Designing a minibinder against human mitochondrial glutaredoxin-2

This site on glutaredoxin-2 poses a mixed chemical problem. A binder has to cover exposed methionine and tyrosine side chains while also accommodating the backbone groups, hydroxyls and mostly positive charges around them.

Target sequence: VNQIQETISDNCVVIFSKTSCSYCTMAKKLFHDMNVNYKVVELDLLEYGNQFQDALYKMTGERTVPRIFVNGTFIGGATDTHRLHKEGKLLPLVHQCYLKK

Starting binder, 94 residues: PPETDEERTDRQFAVMYIVEPVGKRVLAEAGPGDTNLEIYERGLAAIEALRGELSPESLADAYVFIYDYLMDKFDADPALHNEAEMARVRARAQ

The two are predicted to dock like this:
């Protein structure tokens, strides 16, 4: 739980993912196509991956992957993120990560 | 001109938008005695029913997406979670 908060605070884009999931692959492709750096946490490679999924369920309402955060805020799964991109809303959220304080 | 990376990504997402309701319906129609394999087989049949409405490439993507959609739900939902059944679904998908 604290590790999730640290990761999403330290990285503009965080994808909680499983290596075997094509929905996760498509989310990664989306950010790659936008030339946006992203941090991936592969839950199926973690010893305590189930605990991460439980925490993500409490934070987001679902255990499913991907769970995608931008600037510390949950924005959804793969199709949610793509919709924001097509509406012109995703890149402005990413750019907020780089605004001066 | 050749399809850009972004155009390919958008096309694949369009297939996901088609597959997601199919997966939801198959799960909603499942009964308490249905195995993961039986549910998956119904998903495959529903995707096959789209043949002729999707390009061959998009149809191939749809088969991949229904597998991943259902497997994620099987893994995530305690009422559906069954390691032996999930292994049977993986074998069937080969």
């Amino acid at each position: 739980v604290n590790q999730i908060q640290e990761t999403i605070s330290d990285n503009c884009v965080v994808i909680f993912s499983k290596t075997s999931c094509s929905y996760c692959t498509m989310a990664k492709k989306l950010f790659h196509d936008m030339n946006v750096n992203y941090k991936v946490v592969e839950l199926d490679l973690l010893e305590y991956g189930n605990q991460f999924q439980d925490a993500l369920y409490k934070m987001t309402g679902e255990r499913t992957v991907p769970r995608i955060f931008v600037n510390g805020t949950f924005i959804g799964g793969a199709t949610d993120t793509h919709r924001l991109h097509k509406e012109g809303k995703l890149l402005p959220l990413v750019h907020q990560c780089y605004l001066k304080k | 001109p050749p399809e850009t990376d972004e155009e390919r990504t958008d096309r694949q997402f369009a297939v996901m938008y088609i597959v997601e309701p199919v997966g939801k319906r198959v799960l909603a129609e499942a009964g308490p005695g249905d195995t993961n394999l039986e549910i998956y087989e119904r998903g495959l049949a529903a995707i096959e029913a789209l043949r002729g409405e999707l390009s061959p490439e998009s149809l191939a993507d749809a088969y991949v997406f229904i597998y991943d959609y259902l497997m994620d739900k099987f893994d995530a939902d305690p009422a559906l979670h069954n390691e032996a059944e999930m292994a049977r679904v993986r074998a069937r998908a080969q």

All structures and effects described here come from computation, and none has been measured in an experiment.

The starting binder lays helix 1 against target Met26, Thr79 and His82, and helix 3 against target Ser22, Tyr23 and the nearby loops. Each candidate is made from, and compared with, the parent sequence, meaning the best design so far.

1. The candidate with D5E, F13Y and V64L is predicted to bind more weakly than the parent sequence. Binder Phe13 sits among target Met26, Leu30, Ala78, Thr79 and His82. Tyrosine adds hydrogen bonds to the target backbone at Met26 and Ala27 but gives up Leu30 and Thr79, while binder Asp10 loses its bonds to target His82 and Lys86. The hydroxyl may shift helix 1 out of a good fit, although the other changes could contribute. Binder Glu5 only grazes target Asp33, and binder Leu64 gains contact with target Ser22.

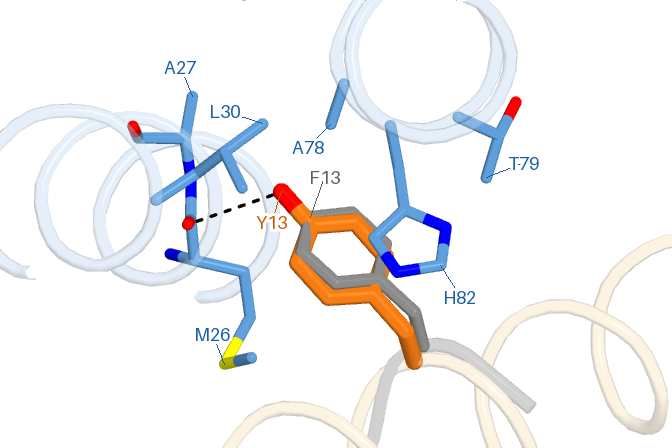
F13Y is shown with the old side chain in gray, the new one in orange, and target Met26, Ala27, Leu30, Ala78, Thr79 and His82 in blue. The close-ups each come from a single predicted structure, whose polar contacts are dashed; only those that persist from model to model count as bonds in the text.

2. So here's the deal with D5R, V19M and A76E: this candidate is predicted to bind far worse. Binder Asp5 lies near target Asp33, so arginine looks like a cure for charge repulsion. Binder Val19 and Ala76 only skim the target, at Tyr23 and at Arg63 and Thr64 respectively. However, the candidate cannot be placed reliably on the target, so no contacts explain the loss.

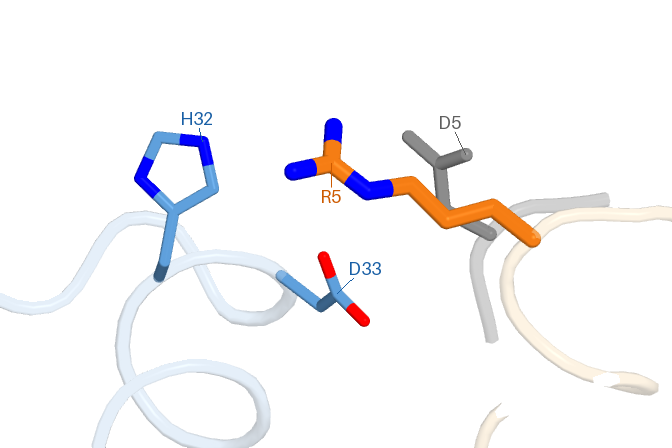
D5R is shown with target His32 and Asp33.

3. D10T with E20L: a far worse binder, by prediction. Binder Asp10 hydrogen-bonds to target His82 and forms a salt bridge with target Lys86, whereas neutral threonine holds no lasting contact. Binder Leu20, like the glutamate before it, hardly reaches target Tyr23 and Thr79. Losing the Asp10 carboxylate seems the likelier cause, though the changes are not separated.

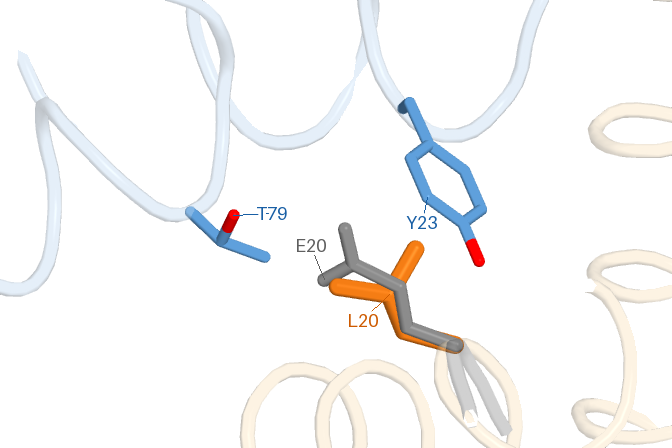
E20L is shown with target Tyr23 and Thr79.

4. Should the binder carry Y17R and Y69F, its affinity is expected to rise. Binder Arg17 keeps the tyrosine's contact with target Thr79 and its hydrogen bond to target His82, and adds a bond to the Thr79 backbone. Binder Phe69 still rests against target Tyr23 without a hydroxyl. Binder Asp5 and Asp72 gain salt bridges to target Lys29 and Lys18 respectively, while binder Thr9 and Gln12 lose hydrogen bonds. Either change could be responsible, and both enter the parent sequence.

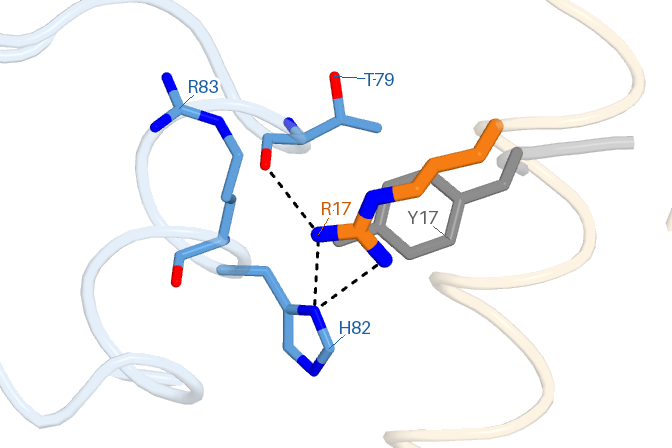
Y17R is shown with target Thr79, His82 and Arg83.

5. Once M16Y, F65L and D68Q are in the sequence, predicted affinity is far lower. In the parent sequence, binder Met16 lies against target Tyr23, Met26 and Thr79, binder Phe65 covers target Ser22 and Tyr23, and binder Asp68 hydrogen-bonds to that serine's side chain and backbone. No dependable bound arrangement emerges for the candidate. Altering shape and charge together may overwhelm this central patch, but no single change can be blamed.

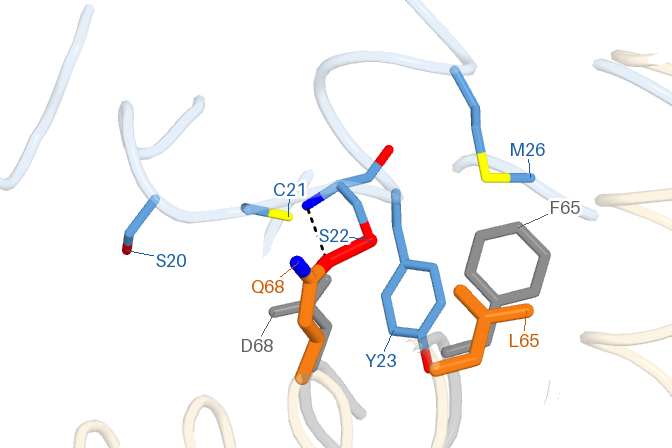
D68Q and F65L are shown with target Ser20, Cys21, Ser22, Tyr23 and Met26.

6. The candidate with Q12L, D72N and A76S is modelled as binding more weakly than the parent sequence. Binder Asn72 preserves the aspartate's contact with target Thr64 and its bond to the target Val65 backbone, but a neutral amide cannot keep the salt bridge to target Lys18. That loss may outweigh binder Ser76's new hydrogen bonds to target Gln53 and Arg63. Binder Leu12 touches target Met26, as glutamine does, and could also share the blame.

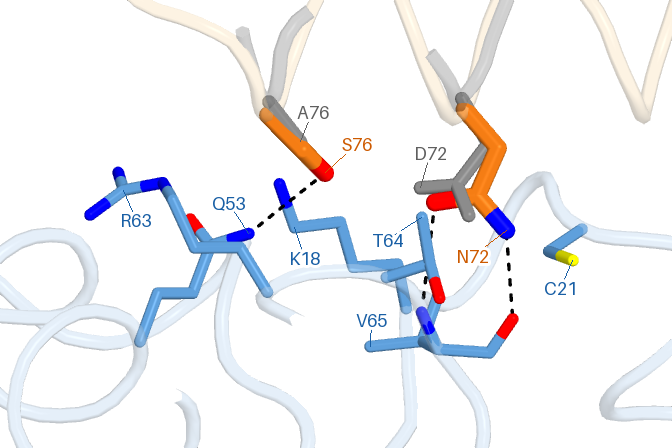
D72N and A76S are shown with target Lys18, Gln53, Arg63, Thr64 and Val65.

7. Here's the deal with D72N, K73R and A76S: predicted binding is worse. Binder Arg73 and Ser76 keep their predecessors' contacts with target Thr64 and Arg63 respectively, while binder Asn72 again forfeits the bridge to target Lys18. The repeated loss suggests that this charge matters, although both candidates also drop the bridge from binder Asp5 to target Lys29.

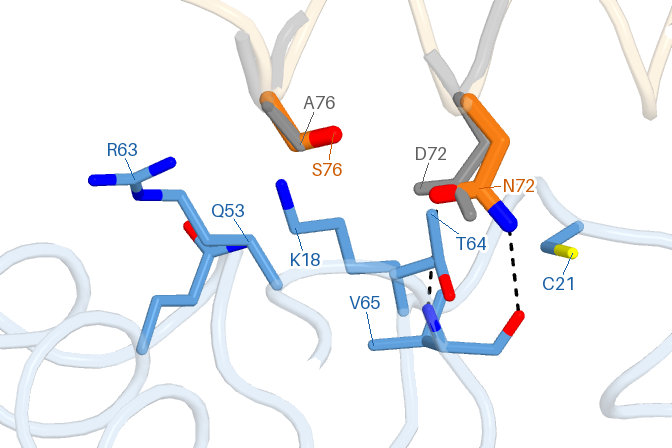
D72N and A76S appear alongside target Lys18, Cys21, Gln53, Arg63, Thr64 and Val65.

8. Q12L with R17N: a worse binder, as computed. The shorter binder Asn17 still touches target Thr79 but makes neither of arginine's hydrogen bonds, and binder Phe13 slips off that threonine. Binder Leu12 stays against target Met26. The missing bonds are a tempting explanation, but the leucine's effect cannot be separated from them.

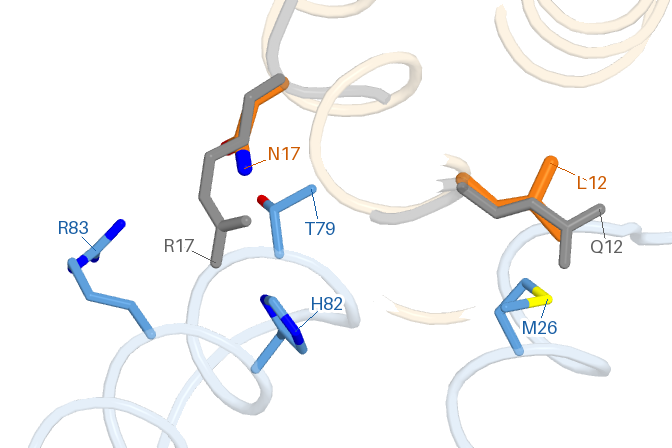
R17N and Q12L are shown with target Met26, Thr79, His82 and Arg83.

9. Should the binder carry N36L and A76S, its predicted affinity rises slightly. Binder Ser76 retains alanine's contact with target Arg63 and adds hydrogen bonds to target Lys18 and Gln53, so a small hydroxyl plausibly suits this polar edge. The earlier losses with this serine both include D72N. Binder Leu36, in helix 2, has no persistent target contact, so any contribution is probably indirect. Both changes are carried forward.

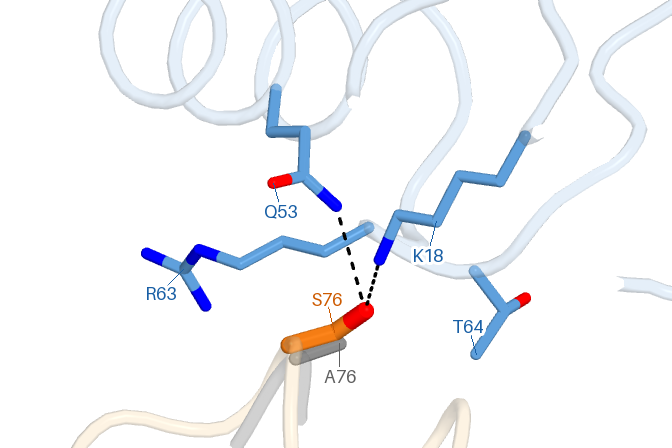
A76S is shown with target Lys18, Gln53, Arg63 and Thr64.

10. Once E20Y and D75W are in the sequence, computed affinity is far lower. In the current parent sequence, binder Glu20 lies against target Tyr23 and hydrogen-bonds to target Thr79, whereas tyrosine only brushes the surface. Binder Trp75 spreads over target Lys18, Leu43, Gly49, Asn50 and Gln53 but sacrifices the aspartate's salt bridge to that lysine. Added aromatic surface apparently fails to repay the lost polar interactions.

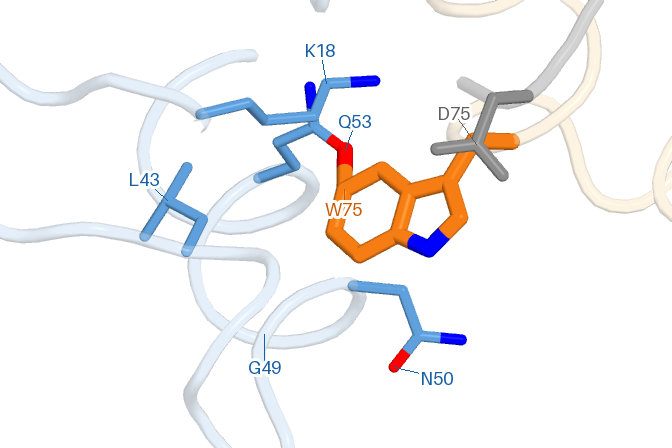
D75W is shown with target Lys18, Leu43, Gly49, Asn50 and Gln53.

11. The candidate with R17T and K73R is predicted to bind about as strongly as the parent sequence, which stays in place. Binder Thr17 loses arginine's hydrogen bonds to target Thr79 and His82, but also removes a positive charge near target Arg83. Binder Arg73 touches target Thr64 just as lysine does. Reduced repulsion or help from Arg73 may offset the lost bonds, so binder Arg17 does not look indispensable.

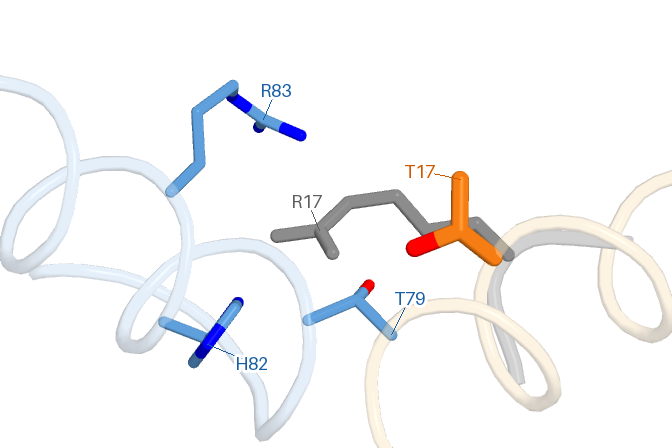
R17T is shown with target Thr79, His82 and Arg83.

12. As for Q12L with R17E, this candidate is expected to bind worse. Binder Glu17 might seem a natural partner for target Arg83, yet no salt bridge appears. It touches target Thr79 without arginine's hydrogen bonds, and binder Met16 loses contact with that threonine. Binder Leu12 again adds nothing beyond the existing contact with target Met26.

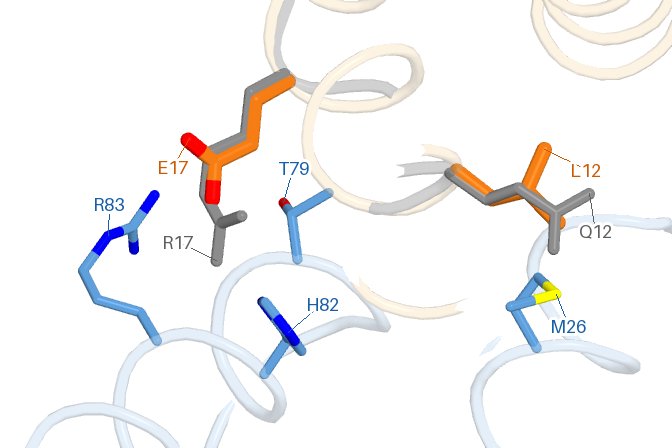
R17E and Q12L are shown with target Met26, Thr79, His82 and Arg83.

13. Q12L with R17A: a worse binder in the predictions. Binder Ala17 scarcely reaches target Thr79 and loses both hydrogen bonds. Threonine loses them too without a net penalty, which casts suspicion on Q12L, present in four weaker candidates. It is never tested alone, however, and its unchanged contact with target Met26 offers no explanation.

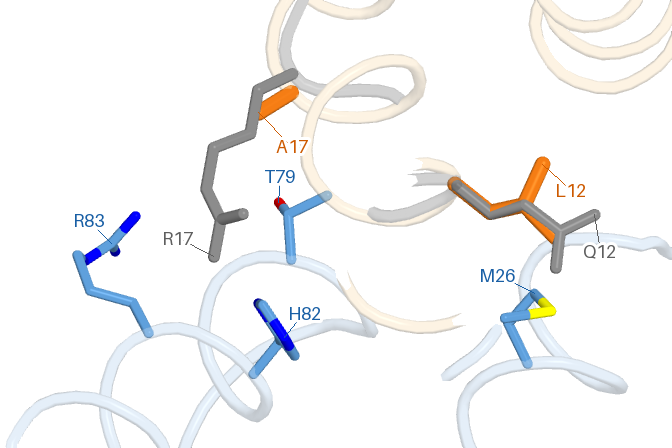
R17A and Q12L are shown with target Met26, Thr79, His82 and Arg83.

14. Should the binder carry A28G, G43A and K73R, its modelled affinity rises slightly, and all three changes are kept. Binder positions 28 and 43 make no stable target contact before or after. Binder Arg73 stays against target Thr64, and binder Ser76 loses its hydrogen bond to target Gln53. The contacts do not account for this small gain.

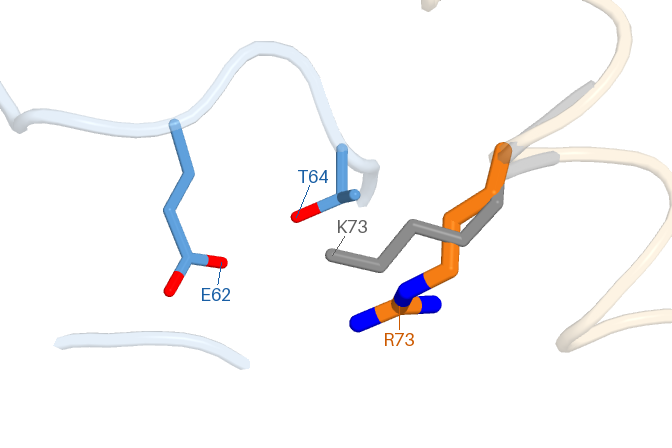
K73R is shown with target Glu62 and Thr64.

Candidate 14 is the best design overall, carrying Y17R, A28G, N36L, G43A, Y69F, K73R and A76S. Its interface is modelled with confidence, and it is predicted to bind far better than the starting binder.

Final sequence: PPETDEERTDRQFAVMRIVEPVGKRVLGEAGPGDTLLEIYERALAAIEALRGELSPESLADAYVFIYDFLMDRFDSDPALHNEAEMARVRARAQ

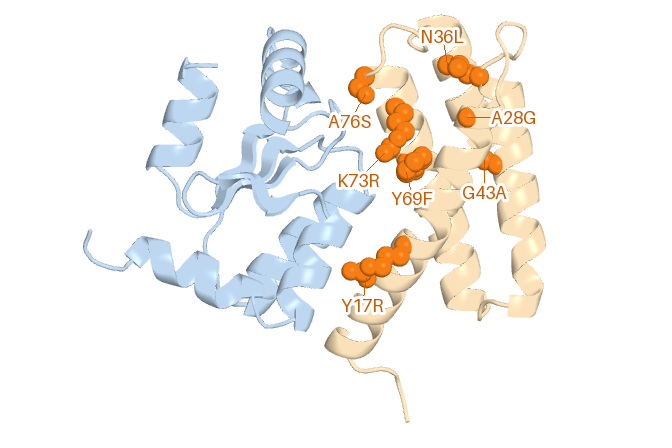
The final complex is shown with the target in pale blue, the binder in pale orange, and side chains that differ from the start as orange spheres.

So what does this target want? The predictions favor a nonpolar center, with binder Phe13 and Met16 over target Met26 and Thr79, and binder Phe65 and Phe69 against target Tyr23. Around it they favor binder carboxylates: Asp10 for target His82 and Lys86, Glu20 for target Thr79, Asp68 for target Ser22, and Asp72 and Asp75 for target Lys18. Arginine suits binder position 17, though threonine is tolerated alongside Arg73, and a small serine fits at binder position 76.

Because every candidate combines changes, the warnings are inferences. The predictions argue against neutralizing those carboxylates or trading them for aromatic bulk, putting tyrosine at binder position 13 or leucine at 12, and remodelling binder positions 16, 65 and 68 together.